# Recognition of a bacterial DUF2171 protein by a minibinder

The target is a bacterial DUF2171 domain-containing protein, of which the sequence shown may be a single domain. Its binding site is a surface of strands and loops, where exposed hydrophobic side chains lie among acidic and basic ones.

Target sequence: MVERSELHEGMPVWTHRGEKLGYVVEVTDEEFIVEKGMLVWRKGYAVPLEDVREIVADEVYLNHGPDSLLSGPREIERPAKRTTH

Starting minibinder, 63 residues: GVVYEEPIFFDMELNGKDAFLYVNKKGTLYLRYDGYRERSTDPEIIRLMVALFTELYEELEAQ

Folding the sequences together gives this model.
Amino acid sequence: MVERSELHEGMPVWTHRGEKLGYVVEVTDEEFIVEKGMLVWRKGYAVPLEDVREIVADEVYLNHGPDSLLSGPREIERPAKRTTH
Amino acid sequence: GVVYEEPIFFDMELNGKDAFLYVNKKGTLYLRYDGYRERSTDPEIIRLMVALFTELYEELEAQ
């Protein structure tokens, strides 16, 4: 298991199958948030720190992908793109 | 009312390579392209890079 301090905003994140999940945009105590896409078409994932297999050359590699039922990235609502009231 | 300001996020492909530009809500720019990595808090650098990536994105979208 990696320490929280080893994760930084901007790191690319790859699934166990070598597919790019996105880039780290936020790190918390137990999870980090990964986003991919463009300003209009973005997806976000919450990834538990325990799913990090290794960090190599400032890139994060995971044990699972977003389709895992037991552990791994889970898709979340995008950060708010909002709006005035 | 409440207004959200979103981080700036470009995740696109340039010349067959992933290109990434991200400016978080705190005003820090992160750039990755073709093995180069850059981080900046200089508002002028951020403004220029955001303008550049916006033009590149619009060119890709027009194709």

The binder meets the site mainly with its strands. The first lies against the target loop that carries Gly37, Met38 and Leu39, while the others face target residues including Glu9, Tyr23, Val25 and Asp58. All structures and binding outcomes here are predicted by computation rather than measured. Each design mutates the baseline, meaning the best binder so far, and is compared with it.

## 1. Phe10→Ile and Arg37→Tyr

With Phe10→Ile and Arg37→Tyr, predicted binding is reduced. In the baseline, Phe10 on the binder's first strand rests against target Leu39, and Arg37 on its fourth forms a salt bridge with target Asp58. The mutant cannot be placed reliably, and either the smaller hydrophobic group or the missing charge could be responsible.

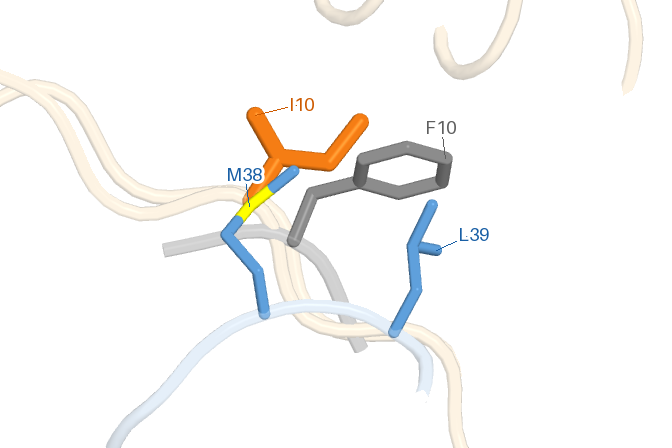
Phe10→Ile, with the old side chain in gray, the new one in orange, and target Met38 and Leu39 in blue. Dashes in these pictures mark polar contacts in a single prediction; only those that persist from model to model count as bonds in the text.

## 2. Tyr57→Leu

Tyr57→Leu is computed to be unfavorable. The tyrosine extends from the binder's helix to target Met38, whose flexible, sulfur-containing side chain suits an aromatic partner. Leucine may be too short to take its place, though no dependable complex emerges to confirm this.

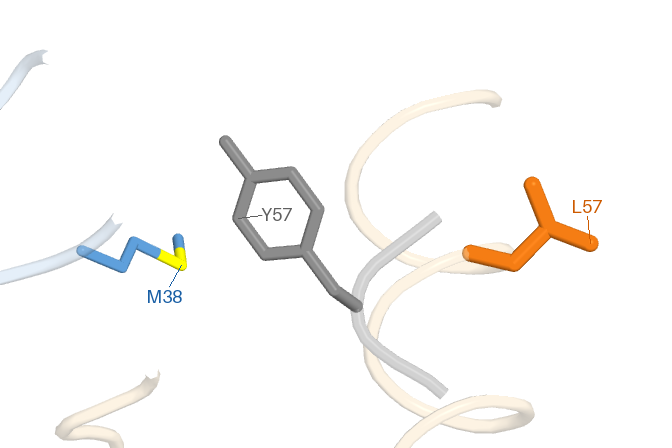
Tyr57→Leu beside target Met38.

## 3. Glu6→Arg

Predicted affinity is lower with Glu6→Arg. This binder loop glutamate pairs with target Arg42 and lies against target Lys81. The mutant's binding mode is uncertain, but a positive charge among these basic residues plausibly turns attraction into repulsion.

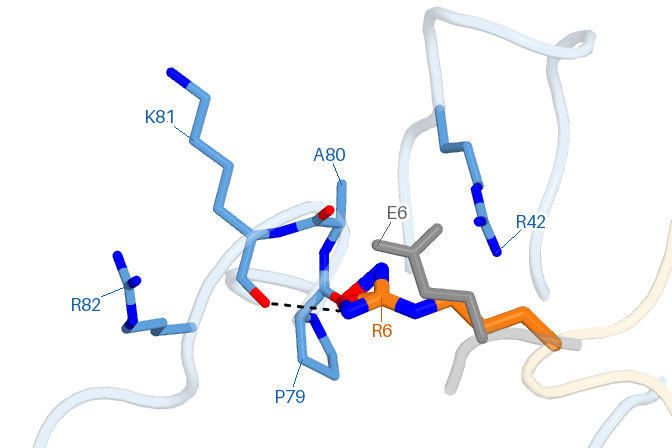
Glu6→Arg with target Arg42, Ala80, Lys81 and Arg82.

## 4. Tyr4→Gln and Arg32→Thr

Combining Tyr4→Gln with Arg32→Thr reduces predicted binding. Binder Tyr4, in a loop, has no lasting contact, whereas Arg32 on the third strand leans on target Pro12 and forms salt bridges with target Asp58 and Glu59. Losing that long cationic side chain is the likelier cause, although the mutations are not separated and the mutant has no trustworthy pose.

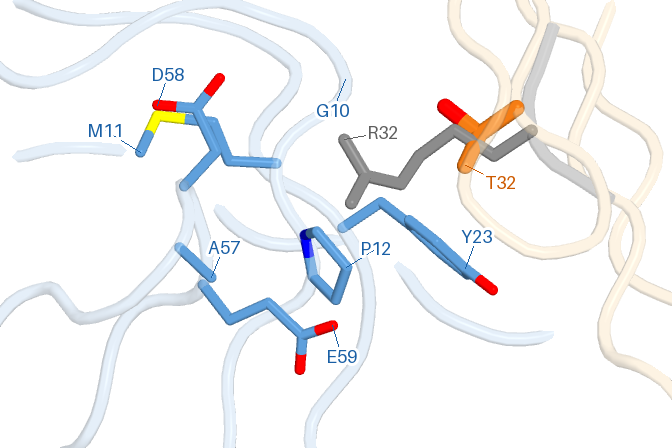
Arg32→Thr near target Pro12, Asp58 and Glu59.

## 5. Pro7→Asn, Asn15→Asp, Glu38→Leu and Glu59→Arg

Together, Pro7→Asn, Asn15→Asp, Glu38→Leu and Glu59→Arg improve predicted binding. Binder Pro7, in a loop, only grazes target Arg42, while Asn7 makes a backbone hydrogen bond to it. Replacing proline frees a backbone amide, which may help, but the other mutations could contribute despite having no steady target contact. All four enter the baseline.

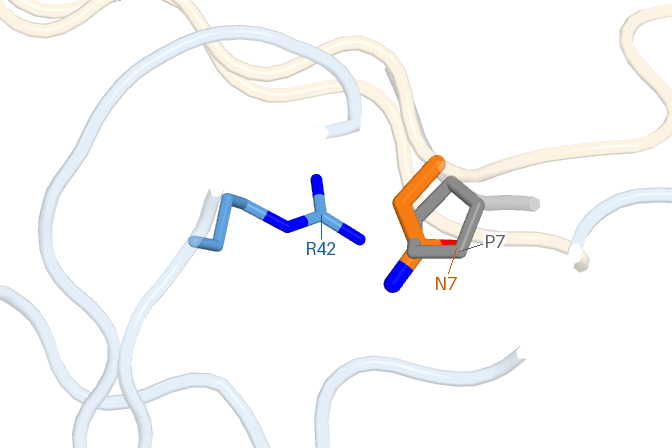
Pro7→Asn next to target Arg42.

## 6. Glu5→Pro

Glu5→Pro gives much higher predicted affinity and is carried forward. Neither residue at this loop position holds a contact with the target. Elsewhere, binder Asn7 gains packing against target Val40, and binder Asn24 packs against target Glu9 while binder Tyr22 ceases to. Proline restricts backbone rotation, so it may act indirectly by holding the loop in a shape suited to the site.

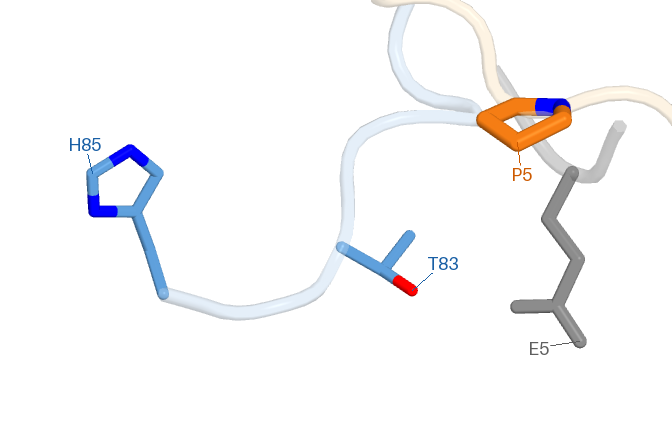
Glu5→Pro with target Thr83 and His85.

## 7. Phe20→Ile

Predicted binding is sharply reduced by Phe20→Ile. The phenylalanine, on the binder's second strand, lies against target Tyr23. A shorter, branched side chain probably cannot reproduce this contact between aromatic rings, and the mutant finds no convincing position on the target.

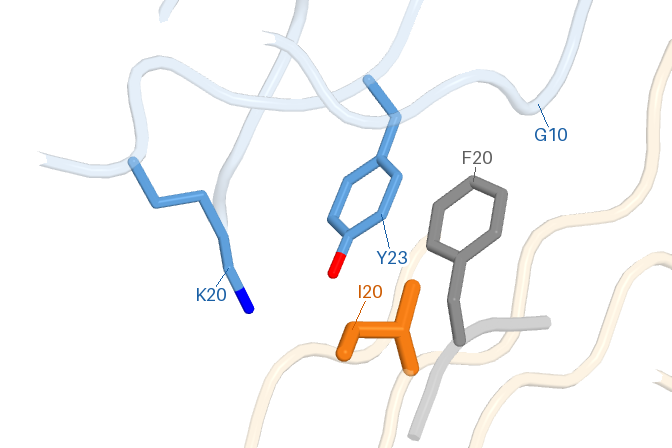
Phe20→Ile among target Gly10, Lys20 and Tyr23.

## 8. Phe9→Tyr and Arg32→Ile

The pair Phe9→Tyr and Arg32→Ile is computed to be strongly unfavorable. On the binder's first strand, Phe9 nestles among target Val25, Glu35, Lys36, Gly37 and Arg42, where an added hydroxyl may not fit. Isoleucine at binder position 32 also cannot pair with target Asp58 and Glu59. Either could explain why no credible complex is modelled.

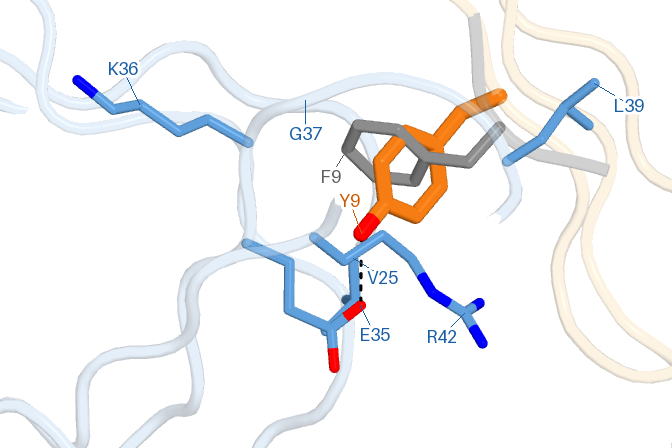
Phe9→Tyr with target Val25, Glu35, Lys36, Gly37 and Arg42.

## 9. Asp11→Tyr, Asp18→Pro, Tyr30→Arg and Leu38→Phe

With Asp11→Tyr, Asp18→Pro, Tyr30→Arg and Leu38→Phe, predicted affinity is far lower. Both binder aspartates form salt bridges with target Lys20, binder Tyr30 hydrogen-bonds to target Glu9, and binder Leu38 has no regular partner. The mutant's placement is unresolved. Removing the acids is a plausible cause, and proline may also distort the second strand.

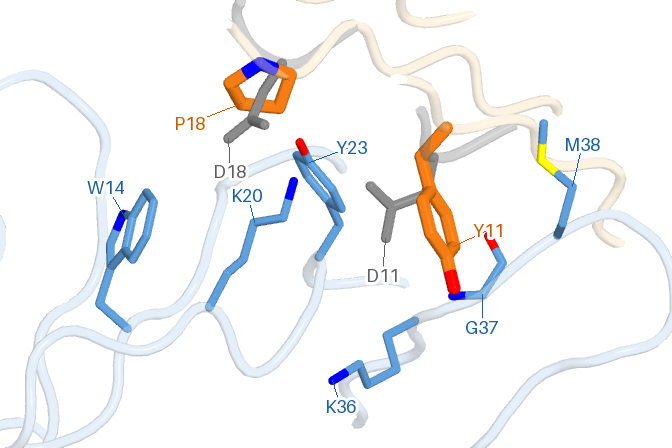
Asp11→Tyr and Asp18→Pro, laid onto the baseline pose, near target Trp14, Lys20, Tyr23 and Gly37.

## 10. Glu6→Gly and Phe9→His

Glu6→Gly with Phe9→His greatly reduces predicted binding. In the current baseline, binder Glu6 makes a backbone hydrogen bond to target Arg42, which also flanks binder Phe9. Glycine could loosen the loop, while histidine offers a smaller, more polar ring. With no reliable pose, both explanations remain conjecture.

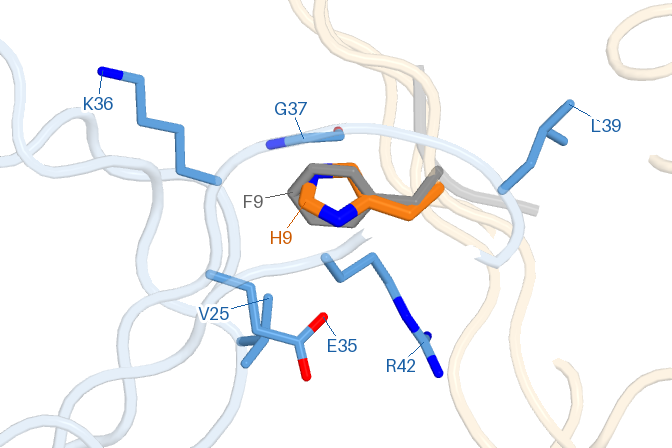
Phe9→His with target Val25, Glu35, Leu39 and Arg42.

## 11. Pro5→Glu, Asp11→Pro, Tyr30→Arg and Arg32→Asn

The mutations Pro5→Glu, Asp11→Pro, Tyr30→Arg and Arg32→Asn are computed to be highly unfavorable. They undo the loop proline, replace a partner of target Glu9, and remove charges that pair with target Lys20, Asp58 and Glu59. No well-defined complex results, and the loss cannot be assigned to any one change.

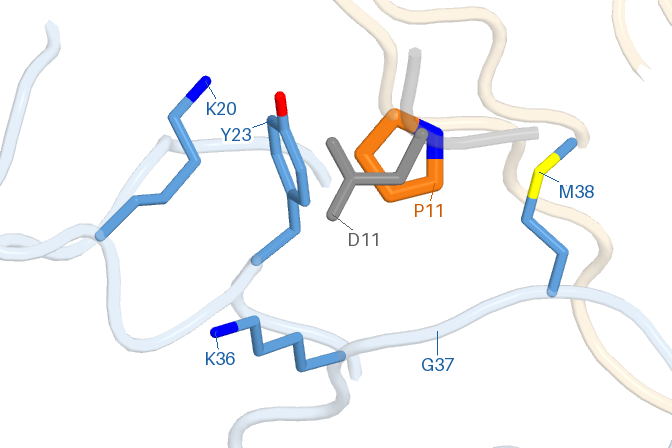
Asp11→Pro near target Lys20, Tyr23 and Gly37.

## 12. Asn7→Asp and Tyr30→Arg

Predicted affinity is lower for Asn7→Asp with Tyr30→Arg. Where binder Asn7 touches target Val40, Asp7 forms a salt bridge with target Arg42 but comes close to the like charge of target Glu35. On the binder's third strand, Arg30 still lies against target Glu9 and hydrogen-bonds to its backbone, without forming a salt bridge. Repulsion in the loop or loss of the tyrosine ring may outweigh the gains.

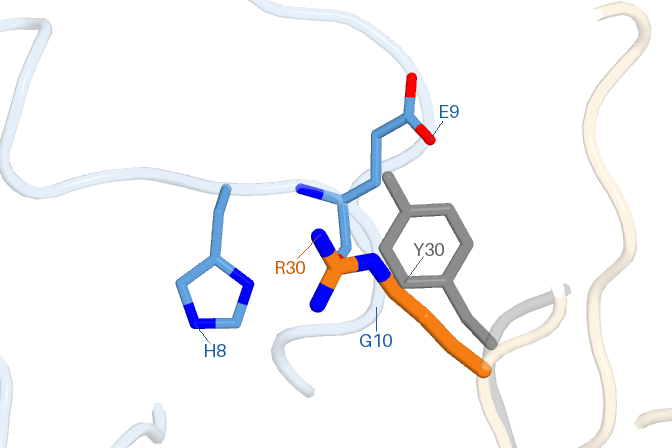
Tyr30→Arg beside target His8, Glu9 and Gly10.

## 13. Phe9→Asp

Phe9→Asp severely reduces predicted binding. The baseline ring covers target Val25 and its neighbors, while the residue's backbone hydrogen-bonds to that of target Leu39. Aspartate gives no dependable pose, probably because it removes nonpolar surface and brings a negative charge toward target Glu35. This single mutation shows that position 9 matters in its own right.

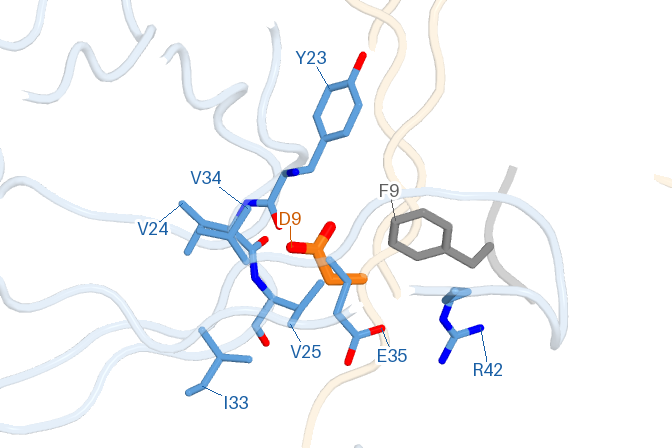
Phe9→Asp, superimposed on the baseline pose, with target Val25, Glu35 and Arg42.

## 14. Asn7→Trp

Asn7→Trp leaves predicted binding essentially unchanged. The binder loop trades a contact with target Val40 for one with target Leu39. The position evidently has room for a large ring but draws no net benefit from it, so the baseline keeps asparagine.

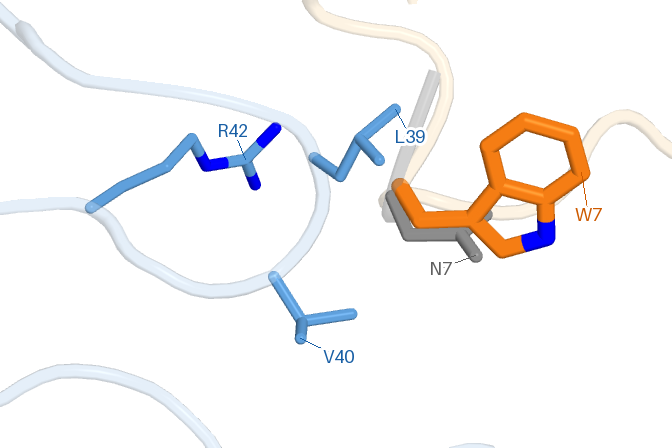
Asn7→Trp with target Leu39, Val40 and Arg42.

## 15. Asp18→Ile

After Asp18→Ile, predicted affinity is about the same. The salt bridge to target Lys20 disappears, and isoleucine only brushes target Trp14, Lys20 and Tyr23. Binder Asp11 may be partner enough for the lysine, or new contacts may compensate, including a hydrogen bond from binder Arg32 to the backbone of target Gly10. The mutation is not retained.

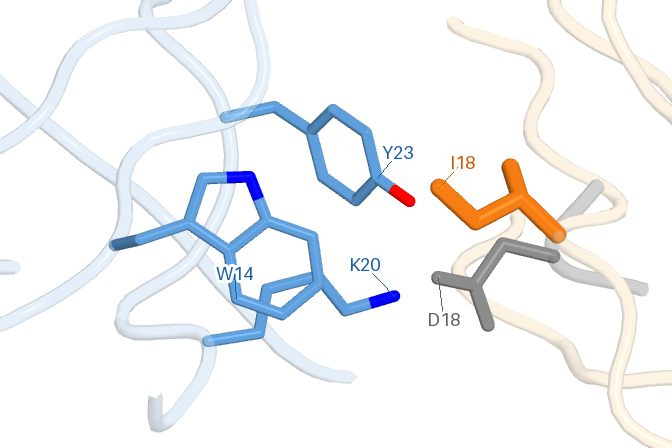
Asp18→Ile near target Trp14, Lys20 and Tyr23.

## 16. Asp11→Gly, Tyr22→Met, Tyr30→Lys and Arg32→Tyr

A design carrying Asp11→Gly, Tyr22→Met, Tyr30→Lys and Arg32→Tyr has much lower predicted affinity. In the baseline, binder Tyr22 and Tyr30 meet target Val25 and Glu9, respectively, while binder Asp11 and Arg32 supply salt bridges. The lost charge pairs are reasonable suspects, but the mutant cannot be positioned with confidence.

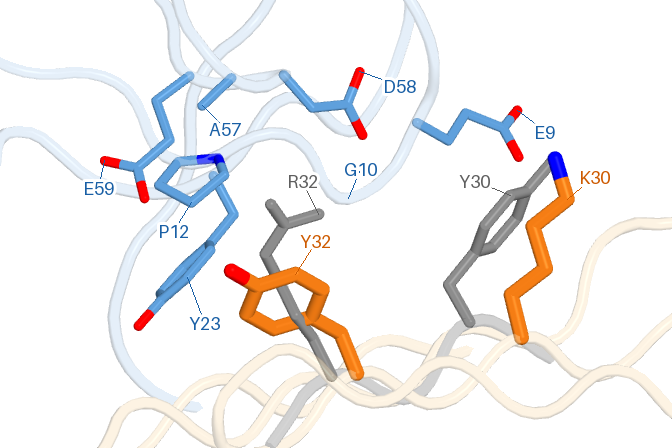
Arg32→Tyr and Tyr30→Lys with target Glu9, Pro12, Asp58 and Glu59.

## 17. Tyr22→Met and Leu48→Arg

Tyr22→Met with Leu48→Arg is computed to be favorable, and both join the baseline. On the binder's second strand, Met22 keeps the tyrosine's contact with target Val25 and adds target Glu9, although binder Tyr30 loses its hydrogen bond to that glutamate. The flexible methionine may fit this surface better. Arg48, on the binder's helix, does not steadily touch the target but could help indirectly.

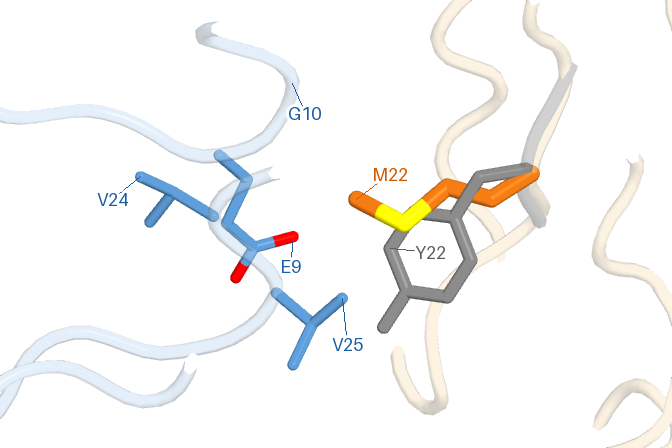
Tyr22→Met with target Glu9 and Val25.

## 18. Asp11→Tyr, Tyr30→Arg, Leu52→Phe and Arg59→Glu

With Asp11→Tyr, Tyr30→Arg, Leu52→Phe and Arg59→Glu, predicted binding is greatly reduced. Binder Asp11 pairs with target Lys20, rests on target Tyr23 and hydrogen-bonds to the backbone of target Gly37, a role that a bulky neutral ring is unlikely to fill. Binder Tyr30 touches target Glu9, while the helix positions lack stable contacts. No clear binding mode emerges to distinguish these effects.

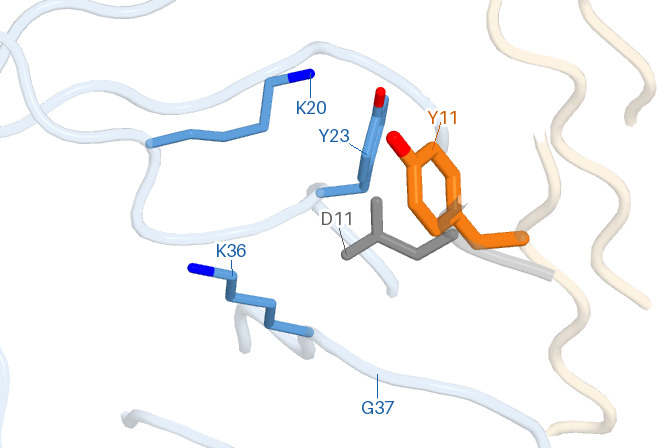
Asp11→Tyr among target Lys20, Tyr23, Lys36 and Gly37.

## 19. Pro5→Glu, Met22→Tyr, Arg48→Leu and Glu61→Ala

Pro5→Glu, Met22→Tyr, Arg48→Leu and Glu61→Ala give far lower predicted affinity. Of these binder positions only 22 holds target contacts, and its tyrosine adds a hydrogen bond to target Glu9. However, binder Glu6 and Asp11 lose backbone hydrogen bonds to target Arg42 and Gly37, respectively, and binder Asn7 leaves target Val40. This fits an organizing role for binder Pro5, though the other mutations may contribute.

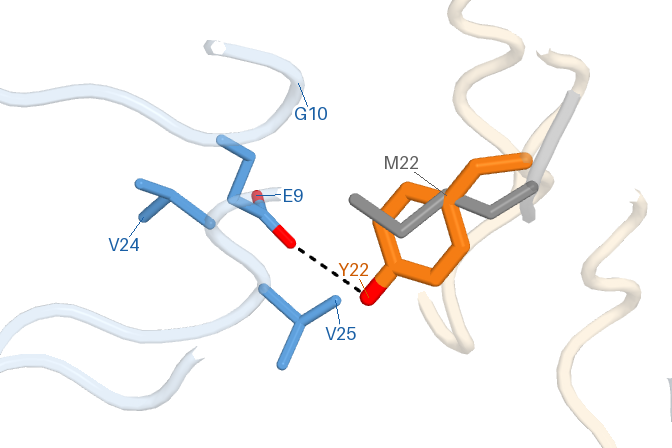
Met22→Tyr with target Glu9, Gly10, Val24 and Val25.

## What the target asks of a binder

The best design overall is design 17, whose predicted binding is greatly improved over the start and whose interface is modelled with confidence. It carries Glu5→Pro, Pro7→Asn, Asn15→Asp, Tyr22→Met, Glu38→Leu, Leu48→Arg and Glu59→Arg.

Final sequence: GVVYPENIFFDMELDGKDAFLMVNKKGTLYLRYDGYRLRSTDPEIIRRMVALFTELYERLEAQ

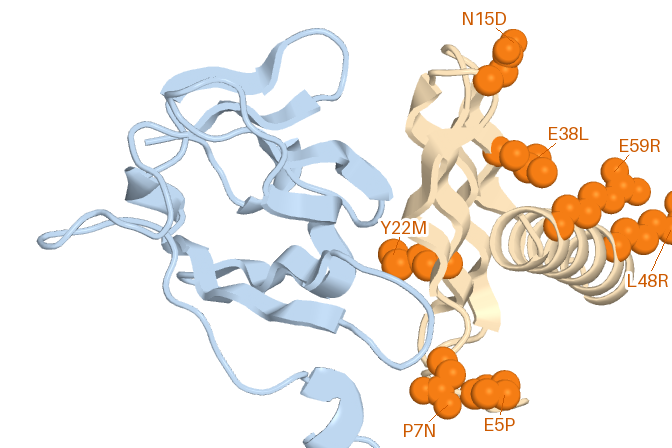
The final complex, with the target in pale blue, the binder in pale orange, and side chains that differ from the start as orange spheres.

The predictions favor a first strand that hydrogen-bonds to the target backbone at Gly37 and Leu39, preceded by a loop with proline at binder position 5. They also favor aromatic packing, above all binder Phe9 between target Val25 and Arg42, and binder Phe20 against target Tyr23. Binder Phe10, Met12 and Tyr57 together cover target Met38 and Leu39, and methionine appears to suit binder position 22, at least alongside binder Arg48.

Around this core, the favored designs match the target's charges, with binder Asp11 facing target Lys20, and binder Arg32 and Arg37 facing the acidic patch at target Asp58 and Glu59. The evidence for these pairs comes only from combined mutations. Binder positions 7 and 18 are more forgiving, accepting tryptophan and isoleucine, respectively. The predictions disfavor arginine at binder position 6, aspartate at 9, and smaller aliphatic replacements for the rings at 20 and 57.